# Fitting an Antibody to an Anti-Sigma Factor Antagonist

A surface that mixes hydrophobic and charged side chains poses a chemical problem: a binder must cover the former without leaving the latter stranded away from water. The largely helical site on this Micromonosporaceae anti-sigma factor antagonist was such a surface.

Target: MSLSIQTRRRGDRETVISLHGEVDYATALDLRAAISATLTAGDVDSVVVDLAGVTFLDSTGVGTLVVATRICNDLRVEFRVCDPNPFIAKLFTVVGVAEMLGLPPAPGVSPRTIRQRAKSPASQVA

Starting antibody Fv: VH: QVQLVQSGAEVKKPGSSVKVSCKASGGTNSNLPFHWVRQAPGQGLEWMGGITRVRGTTDYNQRFKGRVTITADESTSTAYMELSSLRSEDTAVYYCARPVFDAEIFVGTLYWGQGTLVTVSS VL: DIVMTQTPLSLSVTPGQPASISCRSSQSLSGYDVLDDLHWYLQKPGQSPQLLIYFASRRFSGVPDRFSGSGSGTDFTLKISRVEAEDVGVYYCMQNLDHRLTFGQGTKLEIK

Predicted starting complex, target first:
């Protein structure tokens, strides 16, 4: 249960938070701290959490990303994830958060397992 | 902690304009979305509009159609709300509010200024 | 815009007794069906509004545990298990789902 976190600027106003290892109840606070530091420092219009190195992510990890999404939305900062492995991508689709996190639905998993939601444009950027 | 300090009370005549300022201070991060909300005497809260960190990006309550202009100065962390063609019905307390991030509890919240009373009377 | 409707608009409560305030939205506030973008504020006499509950049920730091929020979708409730004198003021629900804030009409809480 370990997580390595690297933060870097990409372009003018985007920060990328690259994760390596596992995101669970023991390490989610480290991810939360990295997101907090990024938002507190300011000067960002976009935050991307790069999941390419993440081998495991549980419900605590999903919850952290969901709360971060809503906070960034309230602050008018774009928040998304990228490059989840196929297992984590399916998890996001099954629990109904893939689109919110900036991902397409995972192949072979029906988006209809996601509850229907309002058609408001604002709800789709959250 | 972020503090929002608004300009002082104003008395205006019908047909004139008022410009209220809201300066954010405290904290190292100033995500600059500002909302303006007013409250007429004995009435509830009414959103007027808001501005984001991206310059020129604004959204307004259509009830004020063309009478409200919201601007911001990032260098001074100050937002402005100008309401034109004032009517007696515009007598209200005008609040600025902004979403701020509380890192300790990992939550976004609205933090409010002290309010600015604008009285419109002939 | 999303219309927020509060009931009751006025509430007079004996100290130590519970209070309950309802808020209904004209549209679901469940962004991506995960978090309800519904928040409760208290405006004490002569003060600016202050946050009590965020995302329908999460208590803001420093808010007494006698305050609780519940509900989802379009129907939300704020409860005060035992009203105290310091709870006097006007309670507002607010939505921020579409970044065009709208508020309930307010519920004035008084001690009788």
């Amino acid at each position: 249960m370990s997580l390595s976190i690297q933060t870097r600027r990409r372009g003018d106003r985007e920060t990328v938070i690259s994760l390596h290892g596992e995101v669970d109840y023991a390490t989610a606070l480290d991810l939360r701290a990295a997101i907090s530091a990024t938002l507190t420092a300011g000067d960002v219009d976009s935050v991307v959490v790069d999941l390419a190195g993440v081998t495991f992510l549980d419900s605590t990890g999903v919850g952290t990303l969901v709360v971060a999404t809503r906070i960034c939305n309230d602050l008018r900062v774009e928040f998304r994830v990228c490059d989840p492995n196929p297992f984590i991508a399916k998890l996001f689709t099954v629990v109904g958060v893939a689109e919110m996190l900036g991902l397409p639905p995972a192949p072979g998993v029906s988006p209809r397992t996601i509850r229907q939601r309002a058609k408001s444009p604002a709800s789709q950027v959250a | 902690q972020v503090q929002l300090v608004q300009s002082g009370a104003e008395v205006k005549k019908p047909g004139s304009s008022v410009k209220v300022s809201c300066k954010a201070s405290g904290g190292t991060n100033s995500n600059l979305p500002f909302h303006w909300v007013r409250q007429a005497p004995g009435q509830g809260l009414e959103w007027m509009g808001g501005i984001t960190r991206v310059r020129g990006t604004t959204d307004y309550n259509q009830r004020f159609k063309g009478r409200v202009t919201i601007t911001a100065d990032e260098s001074t962390s100050t937002a402005y709300m100008e309401l034109s063609s004032l009517r007696s019905e515009d007598t209200a307390v005008y609040y600025c509010a902004r979403p701020v991030f509380d890192a300790e509890i990992f939550v976004g919240t609205l933090y409010w200024g002290q309010g600015t009373l604008v009285t419109v009377s002939s | 815009d999303i219309v927020m409707t509060q009931t009751p608009l006025s509430l007079s409560v004996t100290p130590g007794q519970p209070a309950s305030i309802s808020c209904r939205s004209s549209q679901s506030l469940s962004g991506y069906d995960v978090l309800d973008d519904l928040h409760w504020y208290l405006q004490k006499p002569g003060q600016s509004p202050q946050l009590l509950i965020y995302f329908a049920s999460r208590r803001f730091s420093g808010v007494p545990d006698r305050f609780s929020g519940s509900g989802s979708g379009t129907d939300f409730t704020l409860k005060i298990s035992r009203v105290e004198a310091e709870d006097v003021g006007v309670y507002y629900c607010m939505q921020n789902l579409d970044h065009r804030l709208t508020f309930g009409q307010g519920t004035k809480l008084e001690i009788k």

All structures and outcomes here came from computation, not from an assay. Heavy- and light-chain residues carry the prefixes H: and L:, while target residues have none. Numbering runs sequentially along each chain.

## 1. H:N29->Y

H:N29, in CDR-H1, had no assignable contacts because the starting design could not be placed reliably on the target. Following this replacement, the antibody was predicted to bind more weakly. Its placement remained uncertain, leaving the decline unexplained, and the starting sequence stayed as the working design.

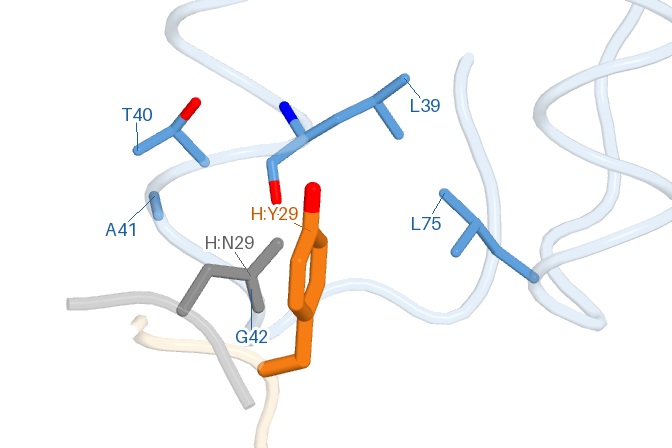
H:N29->Y is shown with target L39, T40 and L75, with the old side chain gray, the new one orange and the target residues blue. The close-ups each come from a single predicted structure, whose polar contacts are dashed; the description keeps to bonds found in a majority of the models.

## 2. H:I105->D

H:I105, in CDR-H3, likewise had no definable partners. With aspartate there, the modelled complex was far more stable, and this mutant became the working design. The antibody now had a defined pose, although H:D105 only grazed R32. A largely exposed position may have suited a charged side chain better than a hydrophobic one.

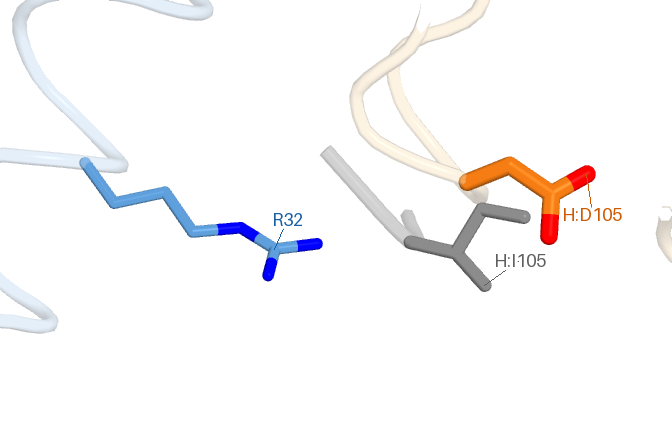
H:I105->D is shown with target R32.

## 3. H:F106->E

The neighboring H:F106 rested against R32, I35, V67 and I71. The mutant's predicted affinity sank below that of the working design, and phenylalanine stayed. No reliable pose emerged, plausibly because a carboxylate is costly to bury among aliphatic side chains.

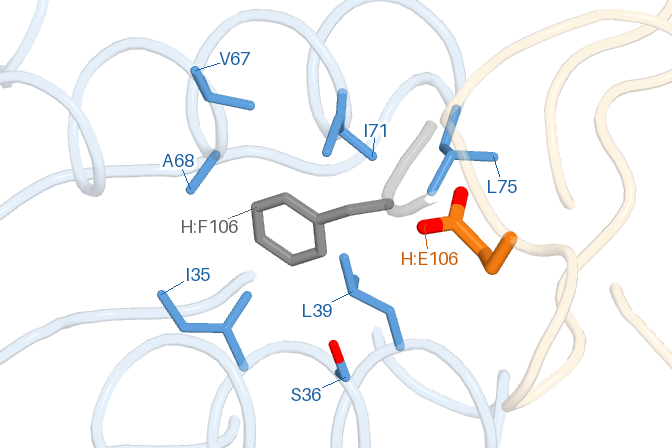
H:F106->E is overlaid on the earlier pose, beside target I35, V67 and I71.

## 4. H:D105->P

H:D105 made only glancing contact with R32. Proline was predicted to leave the antibody far less able to bind, so aspartate was retained. The pose again became uncertain. Proline may have distorted the loop, and, like isoleucine, it lacked aspartate's polarity.

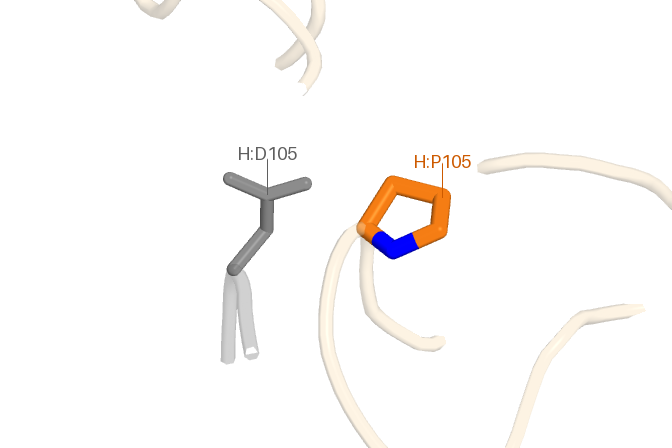
H:D105->P is overlaid on the earlier pose, with no target residue near enough to draw.

## 5. L:G31->F

L:G31, in CDR-L1, hydrogen-bonded to R70 through its backbone. The computed effect of the replacement was to strengthen binding greatly, and it joined the working design.

The new ring lay against V66, R70 and M100. As the pose shifted, L:V34 met G63, the L:N96 backbone bonded to R70, and L:D37 moved away from the like-charged D74. H:V54 lost contact with D45, and H:P99 with L75. Added hydrophobic burial probably helped, although the rearrangement may also have contributed.

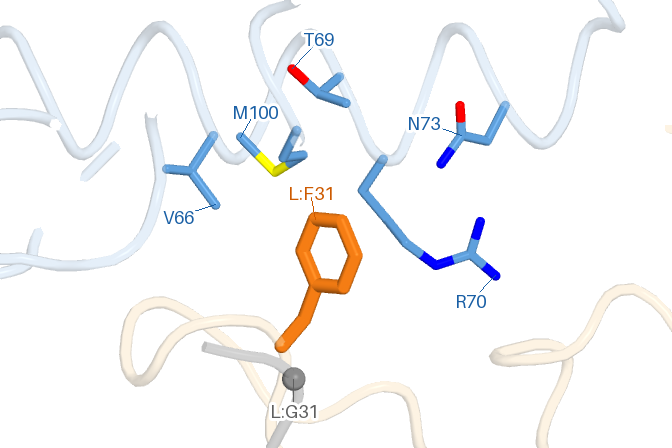
L:G31->F is shown with target V66, R70 and M100, the earlier binder overlaid on the new pose.

## 6. H:R98->N

H:R98, at the base of CDR-H3, had no persistent target partner. The mutant's affinity was estimated to be close to that of the working design, which was kept. Asparagine also made no lasting contact. Gains elsewhere, including a salt bridge from H:R55 to D45, brought no evident net benefit.

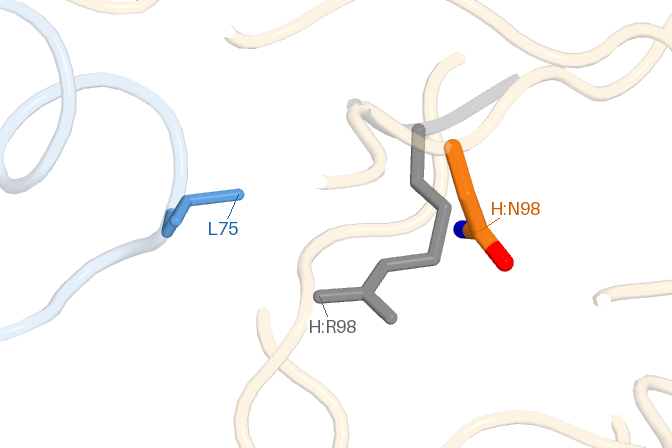
H:R98->N is shown with target L75.

## 7. L:H99->A

L:H99, in CDR-L3, leaned on N73. Following the replacement, the antibody was predicted to bind about as strongly as before, and the working design stood. Alanine gave up the contact, suggesting that it had contributed little.

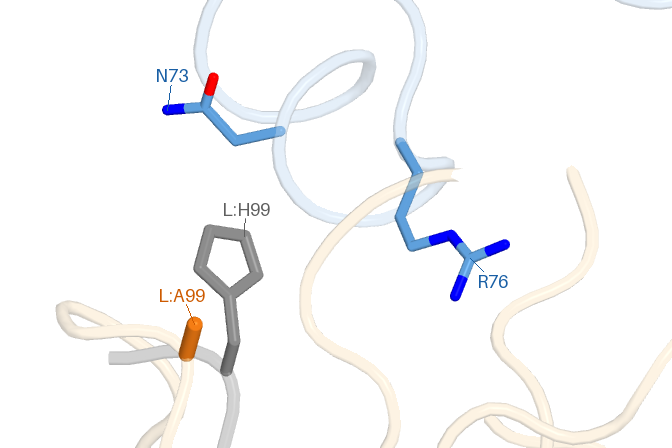
L:H99->A is shown with target N73 and R76.

## 8. H:F34->Y

H:F34, in CDR-H1, did not consistently touch the target. With tyrosine there, the complex was expected to be less stable, and the mutant was set aside. Tyrosine found no steady partner either, while H:F106 lost contact with S36. The added hydroxyl may have acted indirectly, but the contacts offered no clear explanation.

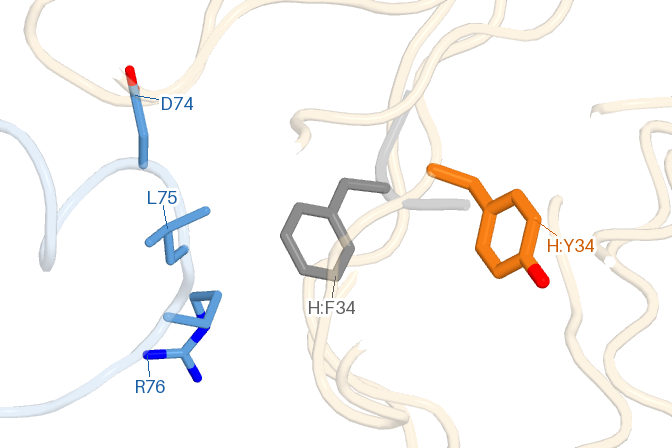
H:F34->Y is shown with target D74, L75 and R76.

## 9. L:N96->D

L:N96, in CDR-L3, hydrogen-bonded to D74 and, through its backbone, to R70. The mutant's modelled affinity fell far below that of the working design, so asparagine remained.

Aspartate kept the backbone bond and added a salt bridge to R70, but placed negative charge beside D74. The pose shifted, separating H:P99 from D74 and L:Y32 from G96. Repulsion and the loss of a hydrogen-bond donor probably outweighed the new ion pair.

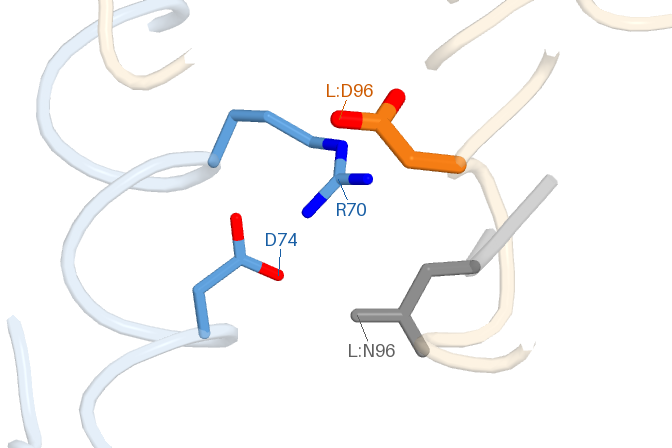
L:N96->D is shown with target R70 and D74.

## 10. H:P99->A

H:P99, in CDR-H3, sat against D74. Alanine was predicted to leave the antibody about as able to bind, and was not adopted. It merely brushed D74 and L75. New packing of H:T52 with R76 and L:F31 with T69 may have offset both this looser fit and the renewed approach of L:D37 to D74.

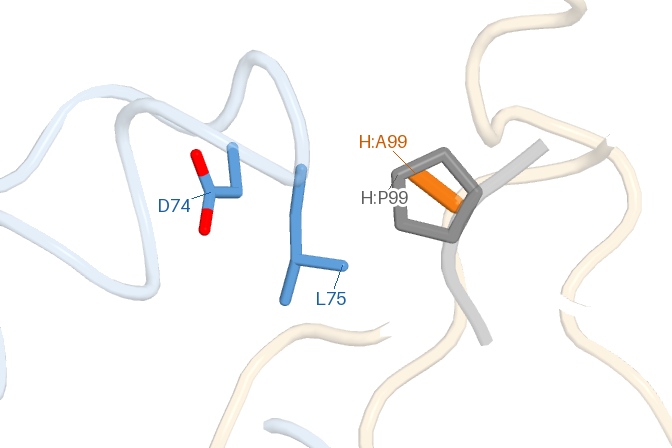
H:P99->A is shown with target D74 and L75.

## 11. H:F101->L

H:F101, in CDR-H3, covered S36, L39, I71 and L75. The computed effect of leucine was to weaken binding sharply, and phenylalanine was kept.

Leucine retained the other partners but missed L75. The pose shifted, and although H:L32 reached L75, L:Y32 lost G96 and L:V34 lost G63. Hydrophobicity alone was apparently insufficient, since the broad ring may also have set the antibody's orientation.

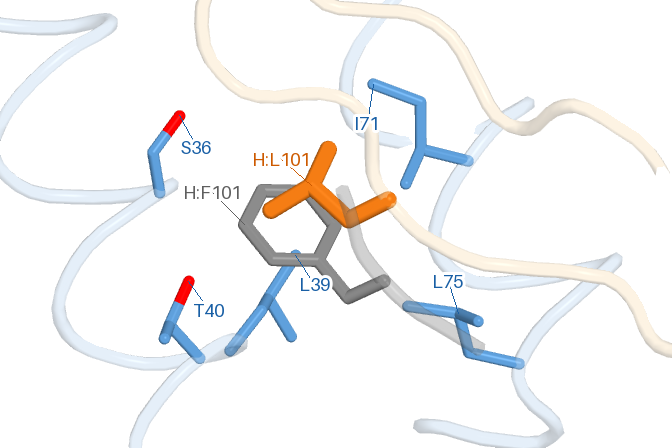
H:F101->L is shown with target S36, L39, I71 and L75.

## 12. H:I51->L

H:I51, in CDR-H2, lightly touched R76. The mutant's affinity was estimated to be near that of the working design, which went unchanged. Leucine made the same marginal contact, so the branching of this side chain seemed to matter little.

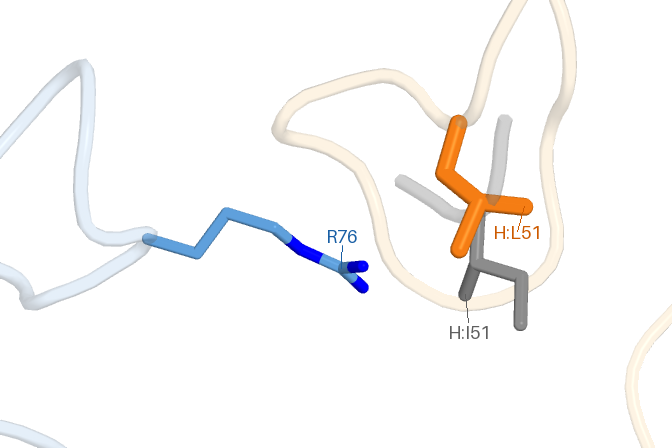
H:I51->L is shown with target R76.

## 13. H:F106->D

In the working design, H:F106 nestled among R32, I35, S36, V67 and I71. Following the replacement, the antibody was predicted to bind far more weakly, and the mutant was dropped. As with glutamate, no dependable pose remained. Both acids removed the ring and brought charge to a mostly nonpolar patch, a cost that nearby R32 apparently could not repay.

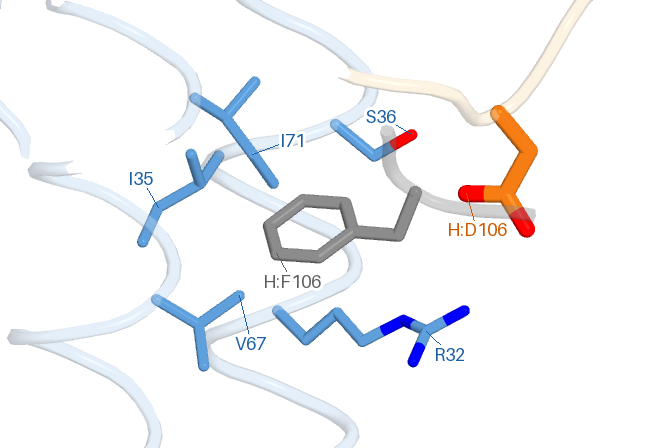
H:F106->D is overlaid on the earlier pose, beside target R32, I35, V67 and I71.

## 14. H:G108->N

H:G108, in CDR-H3, scarcely reached I71 and D74. With asparagine there, the modelled complex was more stable, and the replacement was carried forward.

The new side chain hydrogen-bonded to the I71 backbone and packed against I71 and L75. Nearby contacts rearranged: H:P99 moved from D74 to L75, H:F101 released L75, and the H:E104 backbone bonded to R32. Asparagine probably filled space that glycine had left empty while satisfying a backbone polar group.

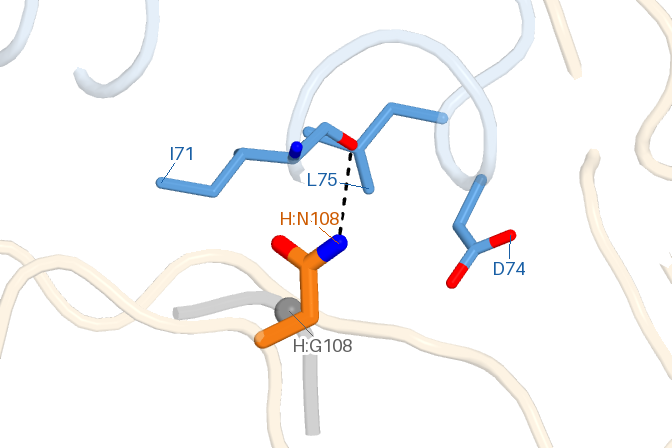
H:G108->N is shown with target I71, D74 and L75.

## What the target favored

The best design overall was H:I105->D + L:G31->F + H:G108->N. It had a confidently modelled interface and was predicted to bind far better than the start.

Final sequence: VH: QVQLVQSGAEVKKPGSSVKVSCKASGGTNSNLPFHWVRQAPGQGLEWMGGITRVRGTTDYNQRFKGRVTITADESTSTAYMELSSLRSEDTAVYYCARPVFDAEDFVNTLYWGQGTLVTVSS VL: DIVMTQTPLSLSVTPGQPASISCRSSQSLSFYDVLDDLHWYLQKPGQSPQLLIYFASRRFSGVPDRFSGSGSGTDFTLKISRVEAEDVGVYYCMQNLDHRLTFGQGTKLEIK

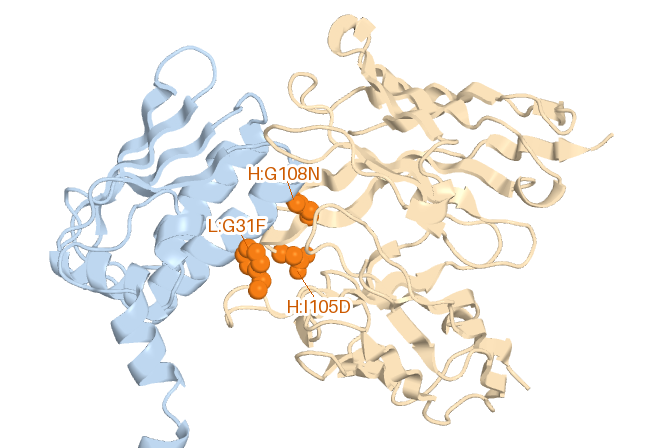
The final complex is shown with the target pale blue, the binder pale orange and the side chains that differ from the start as orange spheres.

The predictions favored aromatic rings on the helical surface: H:F101 against L39 and I71, H:F106 against I35, V67 and I71, and L:F31 against V66 and R70. Neutral amides suited the adjoining polar groups, with H:N108 at the I71 backbone and L:N96 at D74. At H:105, aspartate was preferred to isoleucine or proline despite little direct contact.

H:I51, H:R98, H:P99 and L:H99 each tolerated the replacement tried. The changes to avoid, according to the predictions, were an acid at H:106, negative charge at L:96 beside D74, leucine in place of the H:101 ring, and tyrosine at H:29 or H:34.